# Replacements in a nanobody designed against a Rhodococcus helix-turn-helix regulator

The target is a helix-turn-helix transcriptional regulator from Rhodococcus, or possibly one domain of it. The site comprises a loop near the N-terminus, a second loop with hydrophobic side chains, and the start of the C-terminal helix. The binder is a 121-residue nanobody.

Target sequence: MAANPRLVDTRELAAILGVHRSTILRGRHTHPLYRKGFKLSGNNSPLKWLRADVDKYLAEQRKAAS

Starting nanobody: EVQLVESGGGTVQPGGSLRLSCEVSGTISNIYYMGWDRQAPGKQRELVATIFSNGRKIYADSVKGRFAISRDKDKNTVYLEMNNLKPEDTAVYYCDVLVSRDSDGPVEPSWGQGTQVTVSS

The predicted pose of the binder on its target:
Amino acid sequence: MAANPRLVDTRELAAILGVHRSTILRGRHTHPLYRKGFKLSGNNSPLKWLRADVDKYLAEQRKAAS
Amino acid sequence: EVQLVESGGGTVQPGGSLRLSCEVSGTISNIYYMGWDRQAPGKQRELVATIFSNGRKIYADSVKGRFAISRDKDKNTVYLEMNNLKPEDTAVYYCDVLVSRDSDGPVEPSWGQGTQVTVSS
């Protein structure tokens, strides 16, 4: 089944950022990107991020590094 | 609940243009994205275009440069302007939104009933 390209799950996010999934989960409520995660249709659903939010965060990180 | 009404479909010749509209109504606290998927007979449903709450847009490669998505925030309406239409664009187009009804409530996808677009010579 094809992934929804609008959304990023925790595994994909970890791969994009080069971190372990546990790093994301530990910062789930405090980190500027990780706190933007949400659950579809209830508490037991996996965490998702909007791809637009991930892209914006990465762009901001590149500018801050300059 | 949340209701979606698509309109603007129809039959056009190759090279023609259509403008799809989708009005989202009901109790809505947040809109995360609005957009369009399509499904041609015998094919899987695919993303066409999406506009996110922060204004960022994404398109399928097959429609880049020909289709333009836009949003009217006052009406909770998303538009898809389709130009230079080709026979391979023939499909049922579905409005596809991700919303929440309450600020702390569940985030839920919703799809419309679909509108037919036919491009034939």

All structures and all effects of sequence changes are computed by a prediction model, not measured. Numbering is sequential along each chain rather than by an antibody scheme, and residues belong to the binder unless marked as the target's. Each mutant is built from and compared with the best design so far, called the reference.

## The CDR3 edge and the CDR1 tyrosines

The E108K, P109F variant is predicted to bind the target worse. In the reference, both CDR3 residues only graze target S41. The mutant has no reliable modelled placement, and such marginal contacts do not explain the loss.

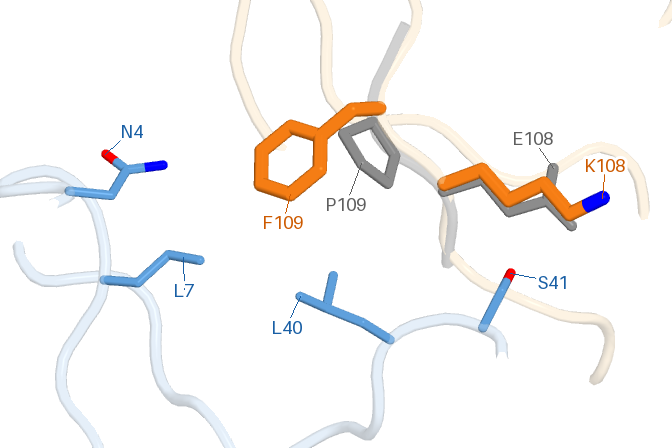
E108K and P109F near target N4, L7, L40 and S41, with old side chains gray, new ones orange and target residues blue. Here and below, any dashes link polar atoms that lie close in one sampled model; the discussion ignores those that don't recur across predictions.

The Y32R, I58F mutant looks like a step backward in the prediction. Y32 lies against target F38 and L50, while I58 in CDR2 brushes target R6. No dependable pose emerges. A charged arginine may suit that hydrophobic pair poorly, although I58F could also contribute.

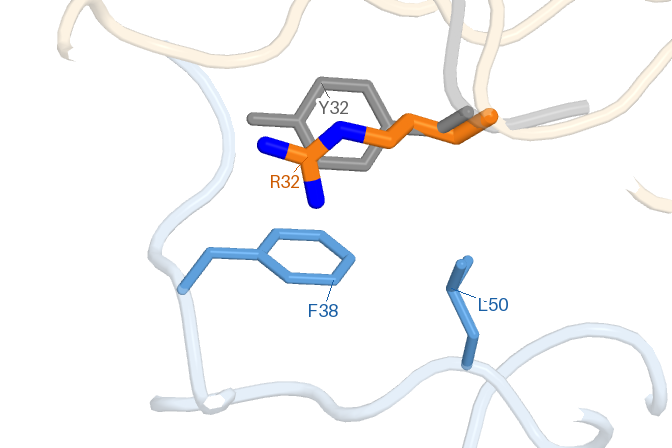
Y32R beside target F38 and L50.

Carrying Y33Q, R56W and P109A, the binder is severely impaired in predicted binding, and its position becomes uncertain. Y33 hydrogen bonds to target N4 and rests against target R6, and R56 forms a salt bridge with target D55. Glutamine can hydrogen bond but offers no ring to the arginine, which is one possible cause among several.

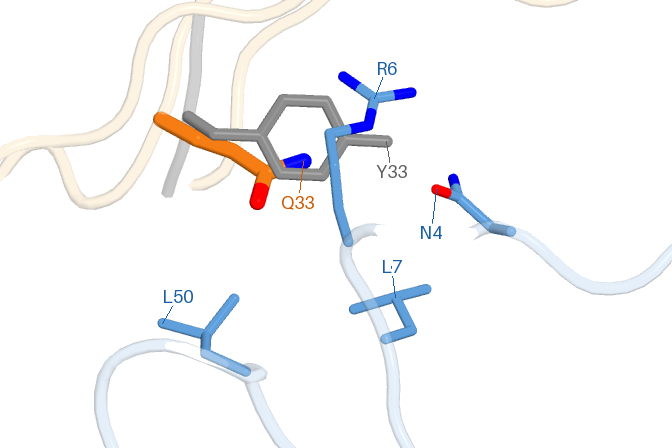
Y33Q with target N4, R6, L7 and L50.

The Y33N, P109G variant is expected to bind far worse and also lacks a settled pose. Asparagine probably cannot match the tyrosine's reach to target N4, and glycine may loosen CDR3.

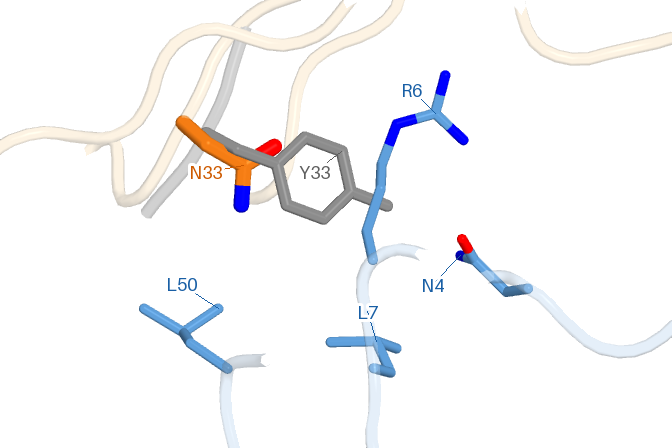
Y33N, overlaid on the reference pose, with target N4, R6, L7 and L50.

## CDR3 along the target's F38 loop

The S29F, N54S, V107P mutant looks about even in modelled binding. Neither residue at position 29 contacts the target consistently. S54 still grazes target A52 but loses the light contacts of N54 with target D53 and K56. P107 keeps the valine's packing against target F38, without its backbone hydrogen bond to target S41. These changes may be minor or may offset one another.

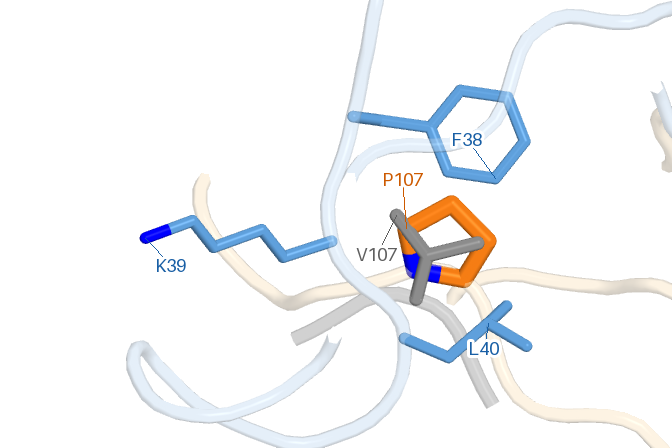
V107P beside target F38, K39 and L40.

With L98Y and V107L, predicted binding falls sharply and the model cannot place the binder reliably. In the reference, L98 sits against target F38 and L40, and V107 also meets target F38. Both replacements add bulk, so they may crowd this hydrophobic patch.

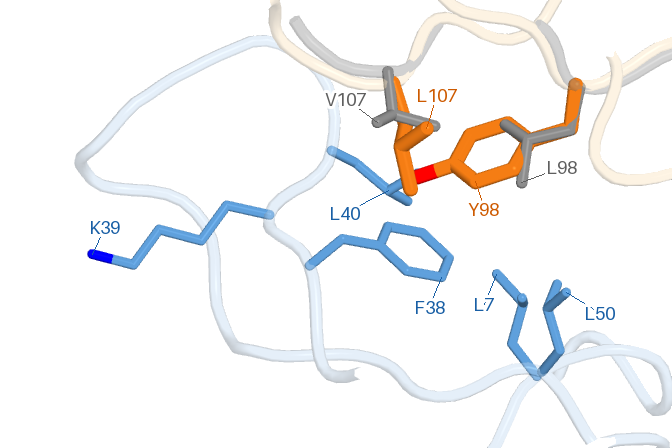
L98Y and V107L, overlaid on the reference pose, with target L7, F38, K39, L40 and L50.

## The residues around target R6

The Y33R, E108R variant is predicted to bind much worse, with no clear pose. It exchanges the ring beside target R6 for a like charge and reverses the charge near target S41. Repulsion is plausible, but loss of the tyrosine itself would also fit the earlier mutants.

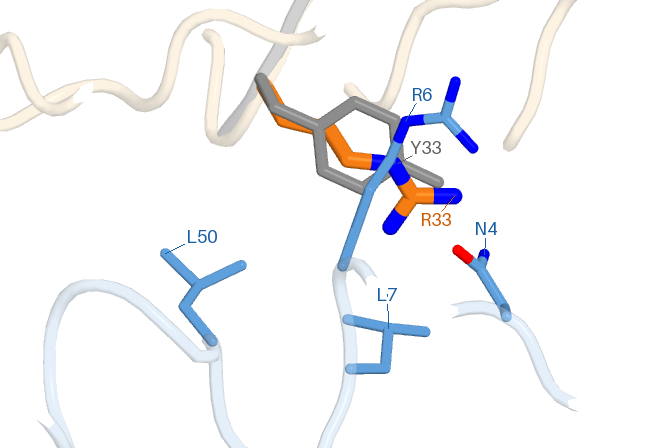
Y33R, overlaid on the reference pose, with target N4, R6, L7 and L50.

The Y33D, D96E mutant looks like a large step backward in the model. D96 in CDR3 forms a salt bridge with target R6, and glutamate keeps that charge on a longer side chain. Although aspartate at 33 adds another negative charge, no stable placement results, suggesting that charge alone does not satisfy this arginine.

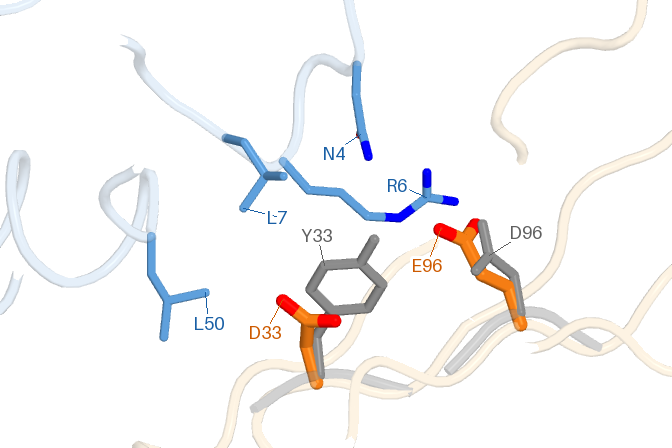
Y33D and D96E, overlaid on the reference pose, with target N4, R6, L7 and L50.

Carrying Y33W and D96A, the binder is greatly impaired in computed binding and has no trustworthy pose. Tryptophan is aromatic but larger than tyrosine and lacks its hydroxyl, while alanine cannot form the salt bridge to target R6. Either change could be responsible.

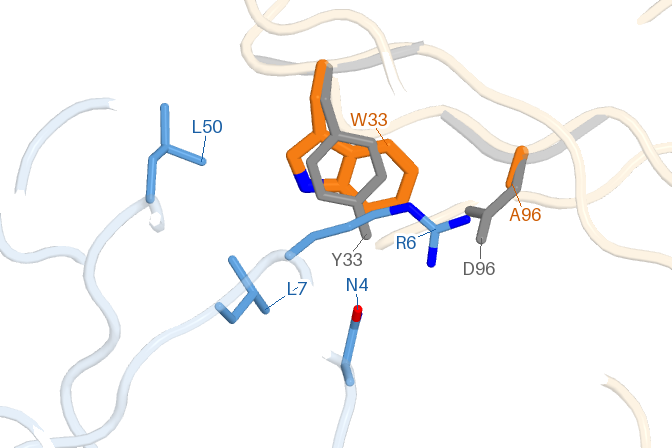
Y33W and D96A, overlaid on the reference pose, with target N4, R6, L7 and L50.

The Y33D, N54G, R56K variant is expected to bind far worse, and its placement is unresolved. Lysine preserves the charge that pairs with target D55, and N54 makes only light contacts. Suspicion therefore falls on the loss of Y33 against target N4 and R6, though no mutant isolates it.

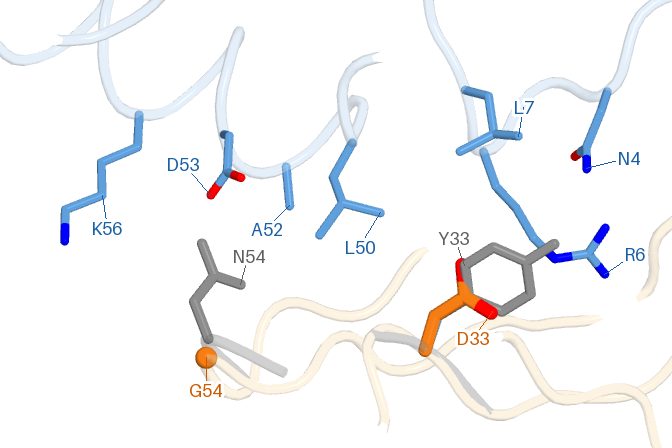
Y33D and N54G, overlaid on the reference pose, with target N4, R6, L7, L50, A52, D53 and K56.

The S53R, D96G mutant looks like a setback in the prediction, with an uncertain pose. It puts a long, charged side chain where S53 in CDR2 just reaches target L50, and removes a carboxylate from beside target R6. The two effects cannot be separated.

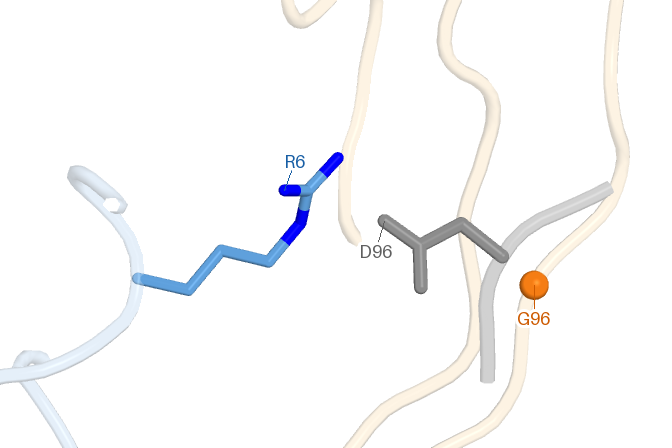
D96G, overlaid on the reference pose, beside target R6.

## CDR2 and the target helix

With F52A and N54Y, expected binding drops steeply and no firm placement is found. F52 spans target R6, L50 and A52, linking the N-terminal loop to the helix. Alanine removes most of that surface, while tyrosine at 54 adds bulk next to the helix.

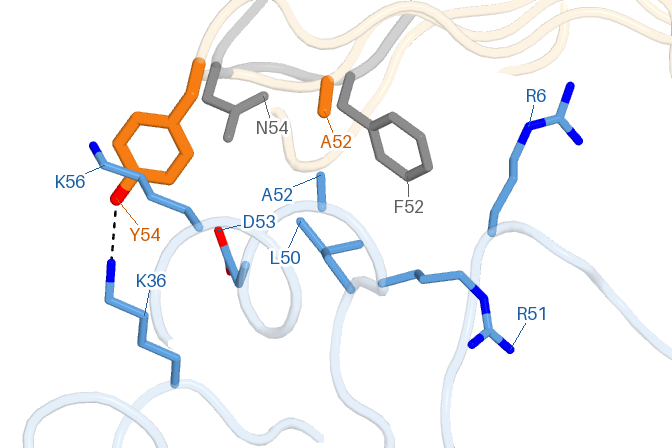
F52A and N54Y with target R6, K36, L50, R51, A52, D53 and K56.

The F52L, R56K variant is predicted to bind far worse, again without a reliable pose. Leucine remains hydrophobic, and lysine keeps the charge facing target D55. Together with the preceding mutant, this suggests that the size and flat shape of F52 matter.

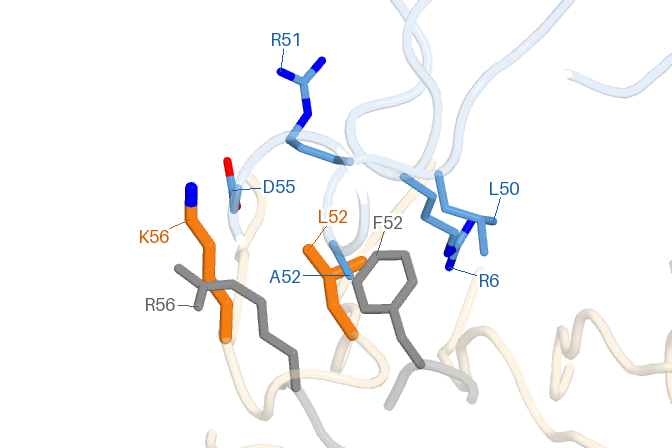
F52L and R56K with target R6, L50, R51, A52 and D55.

The Y32L, R56W mutant looks like an improvement in modelled binding and becomes the reference. L32 covers target F38 and L50 as the tyrosine does. W56 gives up the salt bridge but lies against target A52, D55 and now K56. Elsewhere, V107 gains packing with target L40 and a backbone hydrogen bond to target K39. The salt bridge thus appears dispensable, and R56W is unlikely to explain the earlier loss alongside Y33Q and P109A by itself.

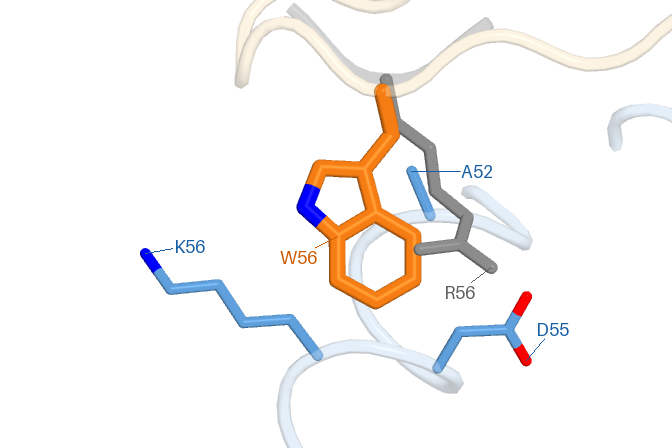
R56W beside target A52, D55 and K56.

Carrying W56G and P106R, the binder is improved in predicted binding, and both replacements pass into the reference. G56 retains only a faint contact with target A52, but N54 now packs against that residue and hydrogen bonds to target D53. R106 skims target S41 and G42, whereas the proline packs against target S41. Glycine may let CDR2 settle against the helix, though neither replacement is tested alone.

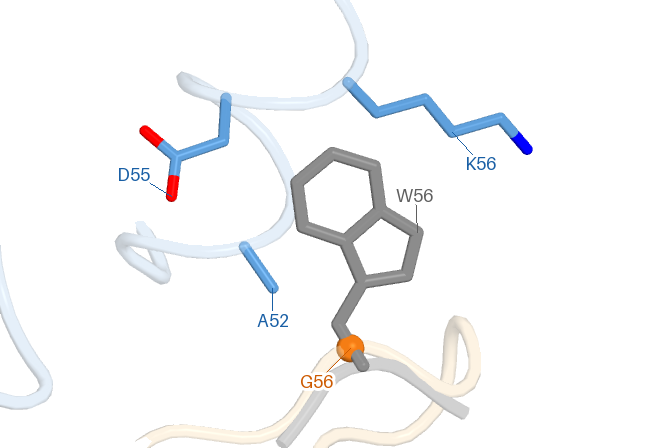
W56G beside target A52, D55 and K56.

## CDR3 between the two target loops

The D96Q, E108N variant is predicted to bind worse. The salt bridge from position 96 to target R6 becomes a hydrogen bond, and N108 gains a hydrogen bond to target S41. Removing two negative charges may reduce attraction to a site bearing arginine and lysine.

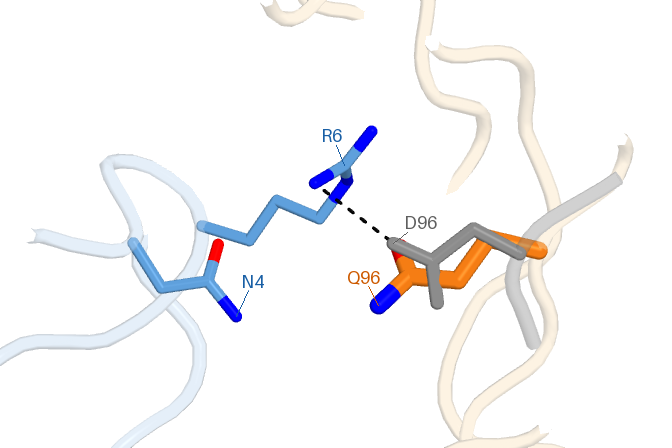
D96Q near target N4 and R6.

The L32Y, D96Q, V107P mutant looks like an improvement in the model and becomes the reference. The restored Y32 lies against target F38 and L50. P107 packs against target F38 and L40 and here keeps the backbone hydrogen bond to target S41. L98 gains packing with target L40, and R106 lies along target K39 despite their like charges. Q96 only brushes target R6, so its salt bridge is not essential in this setting. Proline may stiffen CDR3 in a favorable shape, but V107P brings no net gain in its earlier combination, and the credit cannot be assigned to one replacement.

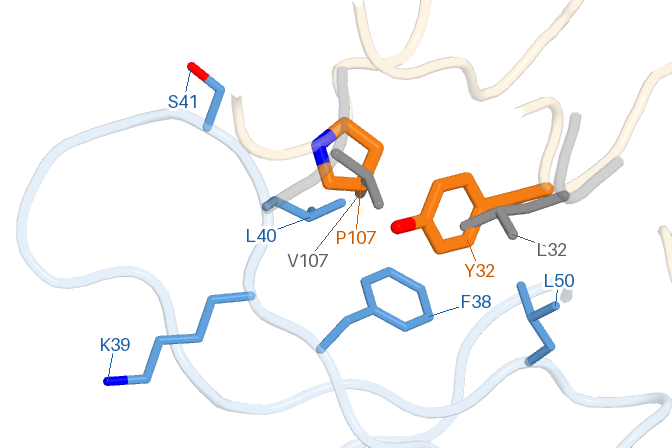
V107P and L32Y with target F38, K39, L40, S41 and L50.

## The resulting complex

The best design carries R56G, D96Q, P106R and V107P. It is predicted to bind far better than the starting nanobody, and its interface is modelled with confidence.

Final sequence: EVQLVESGGGTVQPGGSLRLSCEVSGTISNIYYMGWDRQAPGKQRELVATIFSNGGKIYADSVKGRFAISRDKDKNTVYLEMNNLKPEDTAVYYCQVLVSRDSDGRPEPSWGQGTQVTVSS

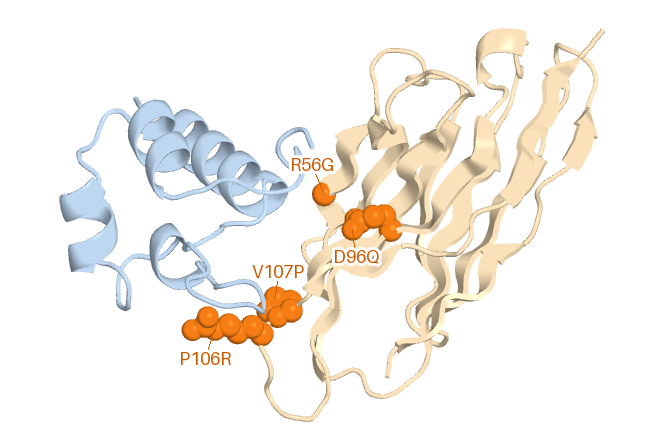
The whole final complex, with the target pale blue, the binder pale orange and side chains that differ from the start as orange spheres.

## What the target wants from a binder

The predictions favor enclosing target R6. Y33 and F52 supply rings, L47 and I58 add nonpolar packing, T50 provides a hydrogen bond, and framework D37 forms a salt bridge. Positions 37, 47 and 50 are never varied, so their roles rest on the modelled structure alone. Every mutant lacking Y33 or F52 is predicted to be far worse, although each also carries other replacements.

At target F38, L40 and L50, the predictions favor fitted hydrophobic side chains: tyrosine or leucine at 32, leucine at 98, and proline or valine at 107, with the backbone bonded to target S41. At the helix, they favor N54 hydrogen bonding to target A52 and D53, with glycine at 56. Salt bridges from positions 56 and 96 appear optional, though glutamine at 96 accompanies both a loss and a gain.

On this evidence, the changes to avoid are replacing Y33 or F52, placing arginine at 32, and enlarging positions 98 and 107 together.